# Fitting a nanobody to an acyl carrier protein

The binder covers a patch of helices and loops on the acyl carrier protein of Sphingobium, where hydrophobic side chains lie among polar and acidic ones. Every structure here is predicted, and each effect comes from comparing modelled interfaces, not from measurement.

Target: MARGGDIGMADVAALFADVFGIPAETVESATSADDVGTWDSMGHLVLIQTIEERFRITLEMNEMFEIVDAGSALTVLQRHGASGHA

Starting nanobody: EVQLLESGGGLVQAGDSLRLSCAASGRTSSINAMGWFRQAPGKEREFVAAILLKFDITYYADSVKGRFTISRDNAKNTVYLQMNSLKPEDTAIYYCAARGPKGAGYFEDPENLDYWGQGTQVTVSS

The two are predicted to dock like this:
């Protein structure tokens, strides 16, 4: 809903730029490991760690498994956004 | 279109091991995860194990952790389920399933999966 902590694709794009070294403006909902060469097994772990640190959340294993593109990353972040703390 | 073909089922005794295979064919570059479900008589289909193909990250139902291992072949079109220390409670039809290119969400929810095999019977006698 529209209240504080609105997480959007711009936040995911910045995250992807920092983790994968790609331009934020190239990130779209469908951007996946097929599009991003640095998104390998290690890159996925770094992405997860960066999400947990930056957004101060703890991801469950099924959520780590759910994140396969920028859109699914956004969905997981928005699911956690209202809680702010676990 | 992706087609999934399970094999390796059979009749074994409690304590035995069995290895299931799932061969994927068709547009296999379009799937991002594969895994196994099972359905015992009179029960709902339940999640067993999954592997995220790009990263080789695995995930297991609690009931099979430590006994079952999901893996894949270097050719990347076949996944395996190594089932050790089998119990009569493991008796079920085992289904291979795969998640497509736009697929996201929890693998253990069968509604999130785009492709299914026909199943292979595993029977564990006591």
């Amino acid at each position: 809903m529209a209240r504080g902590g609105d997480i959007g694709m711009a936040d995911v794009a910045a995250l992807f730029a920092d983790v994968f070294g790609i331009p934020a403006e190239t990130v779209e909902s469908a951007t996946s490991a097929d599009d991003v060469g640095t998104w390998d097994s290690m890159g996925h772990l770094v992405l997860i760690q960066t999400i947990e640190e930056r957004f101060r959340i703890t991801l469950e294993m099924n959520e780590m498994f759910e994140i396969v593109d920028a859109g699914s990353a956004l969905t997981v972040l928005q699911r956690h956004g209202a809680s702010g703390h676990a | 279109e992706v087609q999934l073909l399970e094999s390796g089922g059979g009749l074994v005794q409690a304590g035995d091991s069995l290895r299931l295979s799932c061969a994927a064919s068709g547009r296999t570059s379009s799937i991002n995860a594969m895994g196994w479900f099972r359905q015992a008589p009179g029960k709902e289909r339940e999640f067993v194990a999954a592997i995220l193909l790009k990263f080789d990250i695995t995930y297991y139902a609690d009931s099979v952790k430590g006994r079952f291992t999901i893996s894949r072949d270097n050719a990347k079109n076949t996944v395996y389920l190594q089932m050790n220390s089998l119990k009569p409670e493991d008796t079920a039809i085992y289904y291979c399933a795969a998640r497509g290119p736009k697929g996201a969400g929890y693998f253990e929810d069968p509604e999130n999966l785009d492709y299914w095999g026909q199943g292979t019977q595993v029977t564990v006698s006591s």

Numbering runs sequentially along each chain, without an antibody scheme. Every swap is in the binder and is made on the running best, initially the starting nanobody.

## Trial 1: A104M

A104 in CDR3 grazes target E66 and S72. Would A104M be worth keeping?

Prediction: No, binding declines. The variant has no reliable pose, perhaps because methionine is too long for this spot.

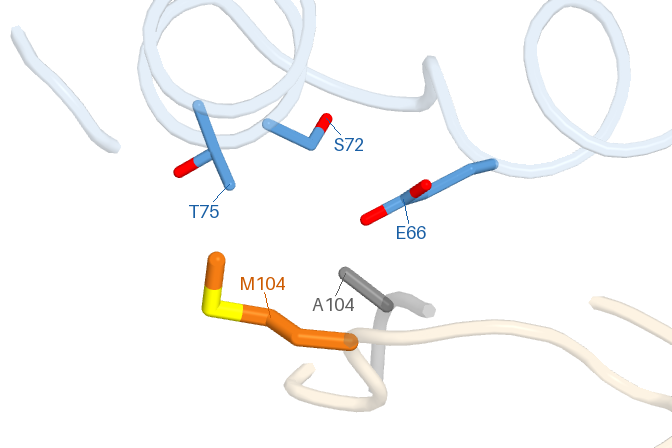
A104M near target E66, S72 and T75, with the old side chain gray, the new one orange and target residues blue. In every panel, a dashed line is a polar contact in that particular model; a bond that most other predictions lack is treated as absent in the text.

## Trial 2: Y59F and R99M

Y59 in CDR2 rests on target M61, N62 and F65, while R99 in CDR3 hydrogen-bonds to F65's backbone. Weaker or stronger with both swaps?

Prediction: Much weaker. No convincing complex emerges. Methionine cannot make arginine's hydrogen bond, a plausible cause, though Y59F may contribute.

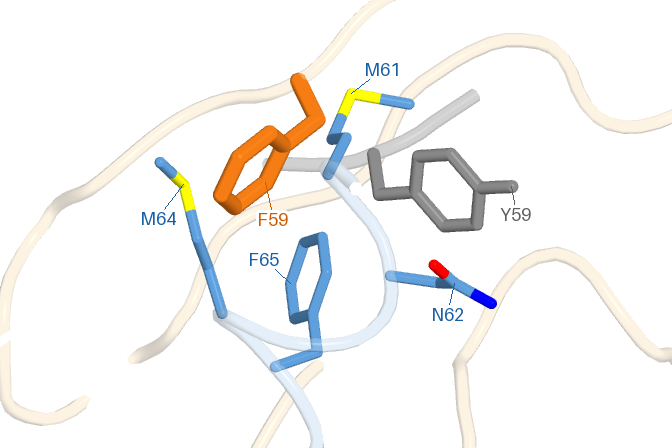
Y59F beside target M61, N62, M64 and F65.

## Trial 3: L52F and F55M

In CDR2, L52 touches target F65. F55 lies against target A33, W39, D40, S41 and H44, its backbone hydrogen-bonding to S41. How would these swaps change engagement?

Prediction: They weaken it greatly, leaving the pose uncertain. A ring at 52 may crowd target F65, or flexible methionine may replace F55 poorly.

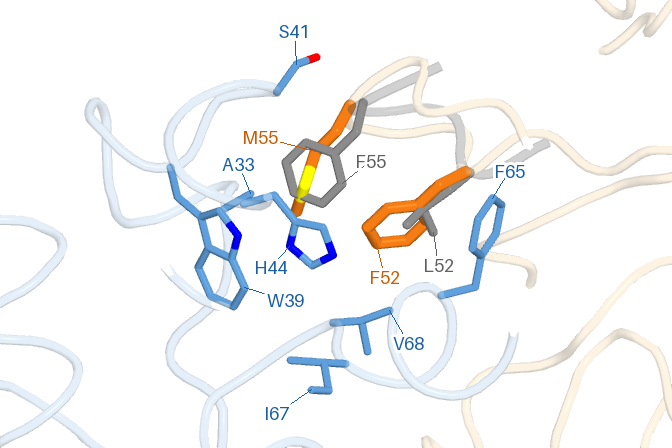
L52F and F55M among target A33, W39, H44 and F65.

## Trial 4: L52F and F55N

L52 again leaves its contact with target F65 to a phenylalanine, while F55, beside target W39 and H44, becomes asparagine. Is this the better binder?

Prediction: No, far worse, with no dependable pose. The shared L52F is a suspect, but polar asparagine may also suit those target rings badly.

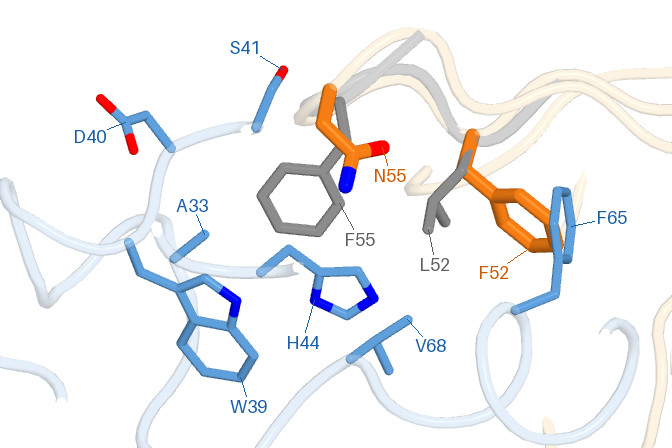
L52F and F55N overlaid on the earlier pose, near target W39, H44 and F65.

## Trial 5: G105A

G105 in CDR3 brushes target E66. Which binds more tightly, G105A or the running best?

Prediction: Neither, so the swap is not kept. Alanine also just brushes E66, suggesting its methyl adds little. Binder N32 gains contact with target V68, while Y59 loses target N62.

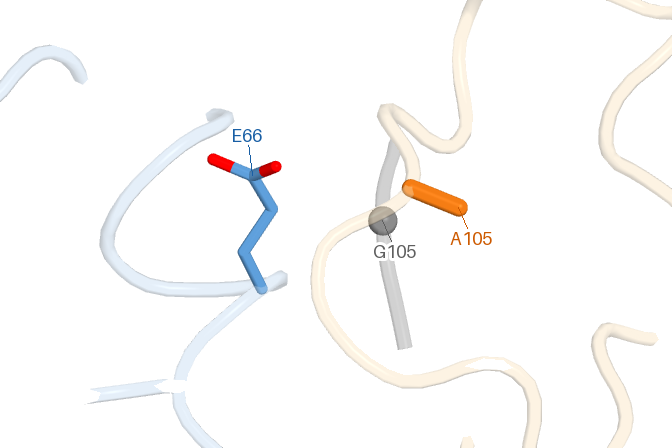
G105A beside target E66.

## Trial 6: Y59L and Y106F

Y59 covers target M61, N62 and F65. Y106 in CDR3 touches target N62 and E63 and hydrogen-bonds to R79. Are these swaps worth adopting?

Prediction: Yes, binding improves, and both enter the running best. L59 keeps all three partners, F106 keeps only N62, and binder R99 now also leans on target F65. Leucine may fit the largely hydrophobic patch better, though neither swap is tested alone.

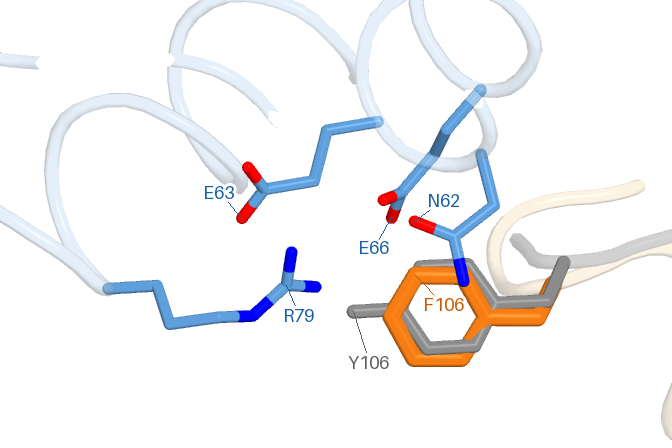
Y106F near target N62, E63, E66 and R79.

## Trial 7: I57A and L59I

In CDR2, I57 contacts target H44, and L59 contacts target M61, N62 and F65. Weaker or stronger after these swaps?

Prediction: Weaker, and the placement becomes doubtful. Alanine may fall short of H44, or isoleucine's branch near the backbone may fit poorly at 59.

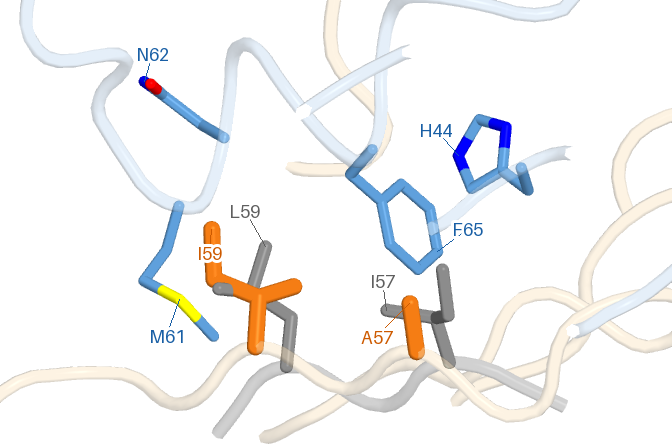
I57A and L59I with target H44, M61, N62 and F65.

## Trial 8: F55G

F55 spans target A33, W39, D40, S41 and H44. How would F55G change engagement?

Prediction: It weakens it, and no clear pose remains. Glycine could still offer a backbone hydrogen bond, so the missing side-chain packing is the likely cost.

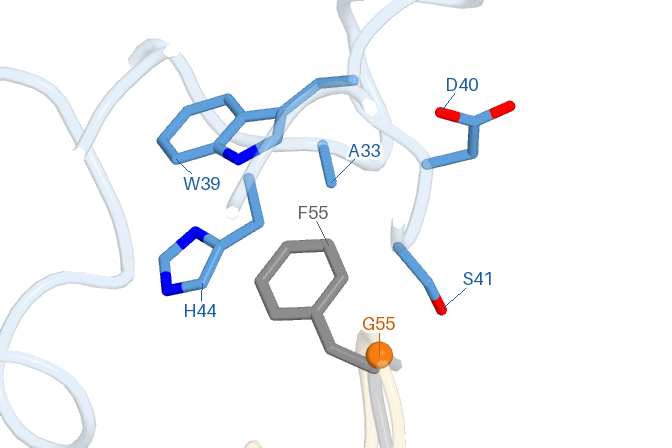
F55G overlaid on the earlier pose, near target A33, W39, D40, S41 and H44.

## Trial 9: L52F and F106Y

L52 sits against target F65, and F106 against target N62. Is this variant the better binder?

Prediction: No, far worse, without a trustworthy pose. Tyrosine at 106 was accommodated in the starting design, and L52F has now accompanied three large losses, suggesting crowding at 52.

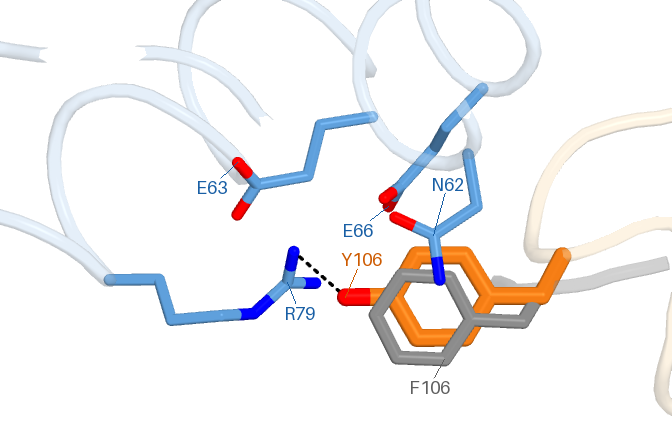
F106Y near target N62, E63, E66 and R79.

## Trial 10: K54R and F106Y

K54 in CDR2 touches target A33, and F106 touches target N62. Which binds more tightly, this variant or the running best?

Prediction: They look equivalent, so the running best stands. Both contacts persist, and R54 adds a salt bridge to target D34. The cost of shedding water from the charges may offset that bridge.

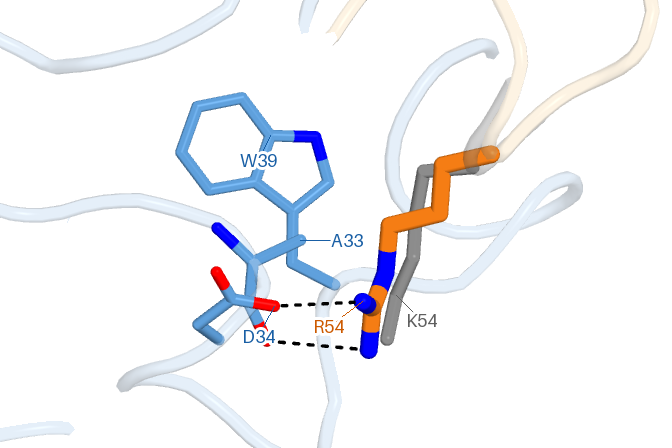
K54R beside target A33, D34 and W39.

## Trial 11: F55L and F106Y

F55 occupies the target surface around W39 and H44, while F106 meets target N62. Is this pair worth keeping?

Prediction: Not especially; binding barely changes, and neither is kept. L55 retains target W39, D40, H44 and the backbone bond to S41, but loses packing against A33 and S41. Y106 keeps N62 and adds packing and a hydrogen bond with target R79. Leucine seems an adequate substitute, unless the effects cancel.

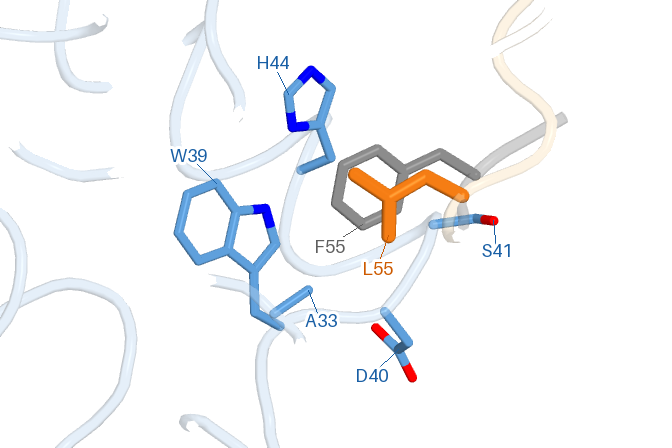
F55L among target A33, W39, D40, S41 and H44.

## Trial 12: R99W and G105R

R99 leans on target F65 and hydrogen-bonds to its backbone. In the running best, G105's backbone bonds to target E66. Weaker or stronger with these swaps?

Prediction: Much weaker, with no settled pose. Rigid tryptophan probably cannot reproduce arginine's reach, although G105R could also disturb the loop.

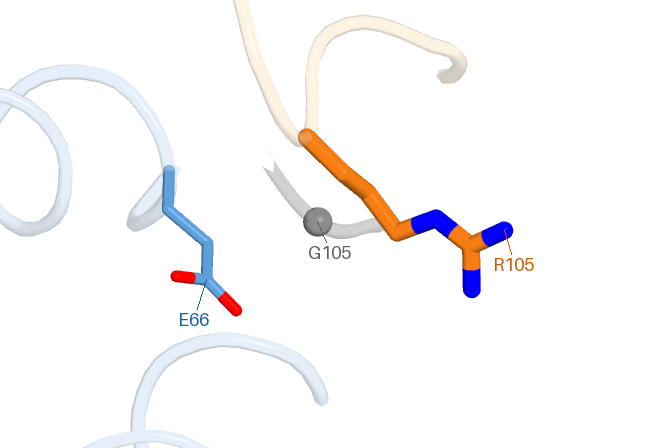
G105R beside target E66.

## Trial 13: G105H

G105 meets target E66 through a backbone hydrogen bond. How would G105H change engagement?

Prediction: It leaves it about the same and is not kept. Histidine only skims E66, without that bond. As with alanine, the side chain appears to contribute little.

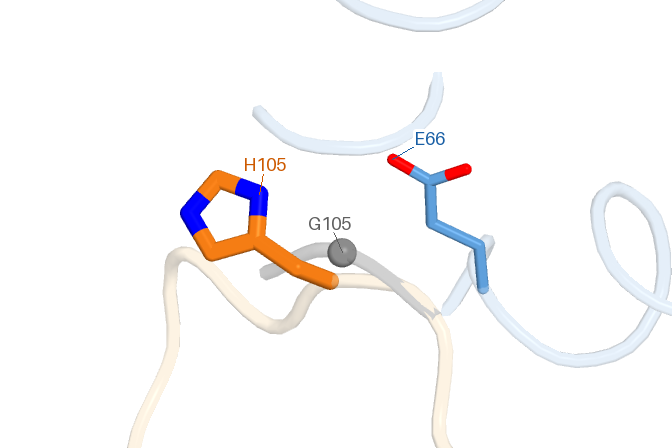
G105H beside target E66.

## Trial 14: A50Y

A50 in CDR2 nestles against target F65. Is A50Y the better binder?

Prediction: No, far worse, and the pose is unresolved. Since even alanine reaches F65, tyrosine probably takes space the target's ring needs.

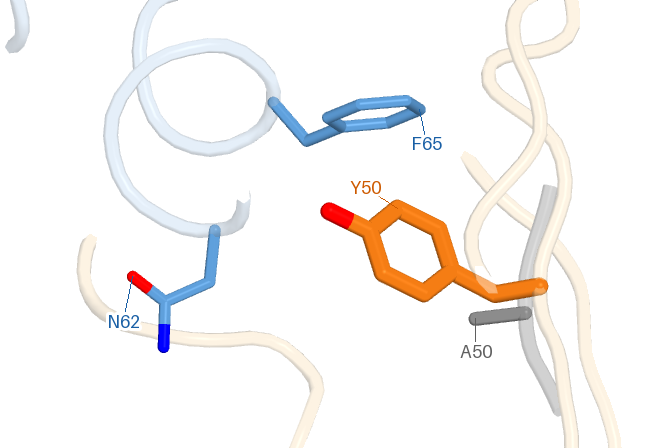
A50Y near target N62 and F65.

## Trial 15: K54N and R99S

K54 contacts target A33, and R99 engages target F65 by packing and a hydrogen bond. Which binds more tightly, this variant or the running best?

Prediction: The running best, by far; the variant cannot be placed reliably. Both swaps shorten a side chain and remove positive charge facing an acidic target, so either could be responsible.

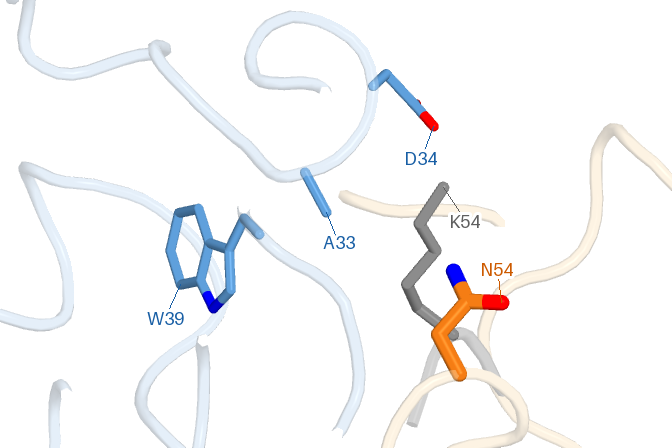
K54N beside target A33, D34 and W39.

## Trial 16: F55L and P101K

F55 covers target A33, W39, D40, S41 and H44, while P101 in CDR3 grazes target D69. Are these swaps worth adopting?

Prediction: Yes, binding improves greatly, and both join the running best. L55 keeps every partner except S41, and K101 forms a salt bridge with target D34. Binder F106 gains packing with target E63, and binder E108 with target N62. The near-neutral result with F55L in trial 11 points toward P101K, through charge or loop shape, without isolating it.

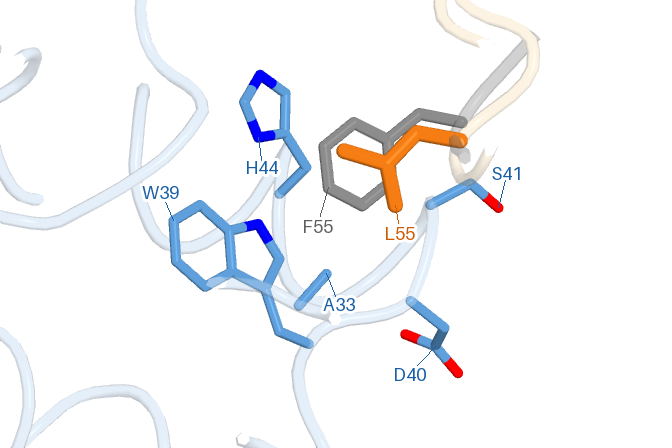
F55L with target A33, W39, D40, S41 and H44.

## Trial 17: N32I and R99V

N32 in CDR1 touches target V68, and R99 holds target F65. Weaker or stronger with both swaps?

Prediction: Much weaker. I32 still touches V68, but V99 has no consistent partner, and binder E108 stops packing against target N62. Valine's short reach is the likelier cause: every variant replacing R99 fares much worse, though each carries a second swap.

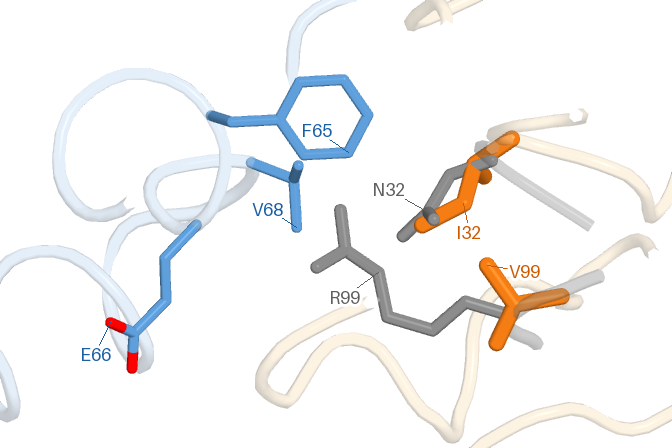
N32I and R99V near target F65, E66 and V68.

## Trial 18: G105N and F107L

In CDR3, G105 now barely reaches target E66, and F107 rests on target F65. How would these swaps change engagement?

Prediction: They weaken it sharply. N105 makes no lasting contact, and L107 meets target N62 instead of F65. The binder's own A33 loses F65, and F106 loses target N62 and E63. Since 105 tolerates alanine and histidine, the lost ring at 107 is the likelier cause.

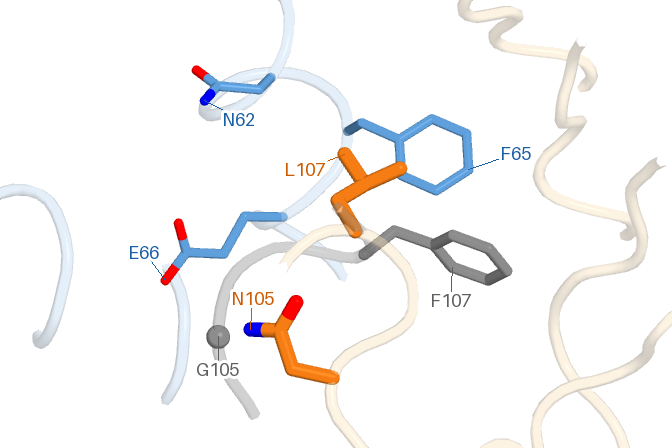
G105N and F107L near target N62, F65 and E66.

## Trial 19: D56G

D56 in CDR2 has no steady partner on the target. Is D56G the better binder?

Prediction: Yes, better, and it becomes the running best. G56 has no steady partner either, so contacts do not explain the gain. Glycine may relax the loop, or losing a negative charge may ease repulsion from the acidic target.

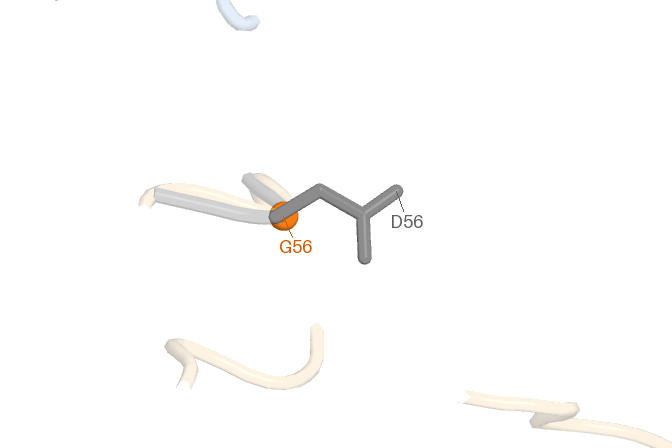
D56G, with no target residue close enough to draw.

## The overall best

The best design carries F55L, D56G, Y59L, P101K and Y106F. It has a confidently modelled interface and is predicted to bind far better than the start.

Final nanobody: EVQLLESGGGLVQAGDSLRLSCAASGRTSSINAMGWFRQAPGKEREFVAAILLKLGITLYADSVKGRFTISRDNAKNTVYLQMNSLKPEDTAIYYCAARGKKGAGFFEDPENLDYWGQGTQVTVSS

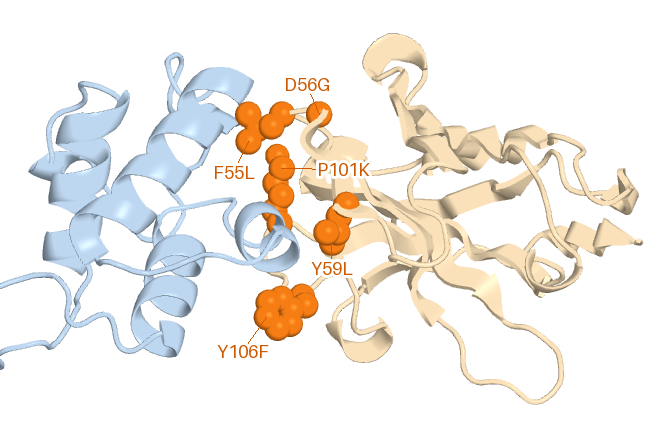
The final complex, with the target pale blue, the binder pale orange and side chains changed from the start as orange spheres.

## What this target wants

The predictions favor enclosing target F65 with closely fitted hydrophobic side chains: binder alanines at 33 and 50, leucines at 52 and 59, and phenylalanine at 107. They also favor keeping R99, although it is not among the final model's steady contacts.

Around target W39 and H44, the models favor leucine or phenylalanine at binder 55, alongside I57. Near target N62, they accept either phenylalanine or tyrosine at 106, with binder E108 supplying a hydrogen bond. The best design pairs K101 with target D34 and has glycine in place of aspartate at 56, though the bridge to D34 from R54 brings no evident gain.

The clearest things to avoid, by these predictions, are tyrosine at 50, glycine at 55 and methionine at 104. Paired swaps also argue against phenylalanine at 52, replacing R99 and removing the ring at 107.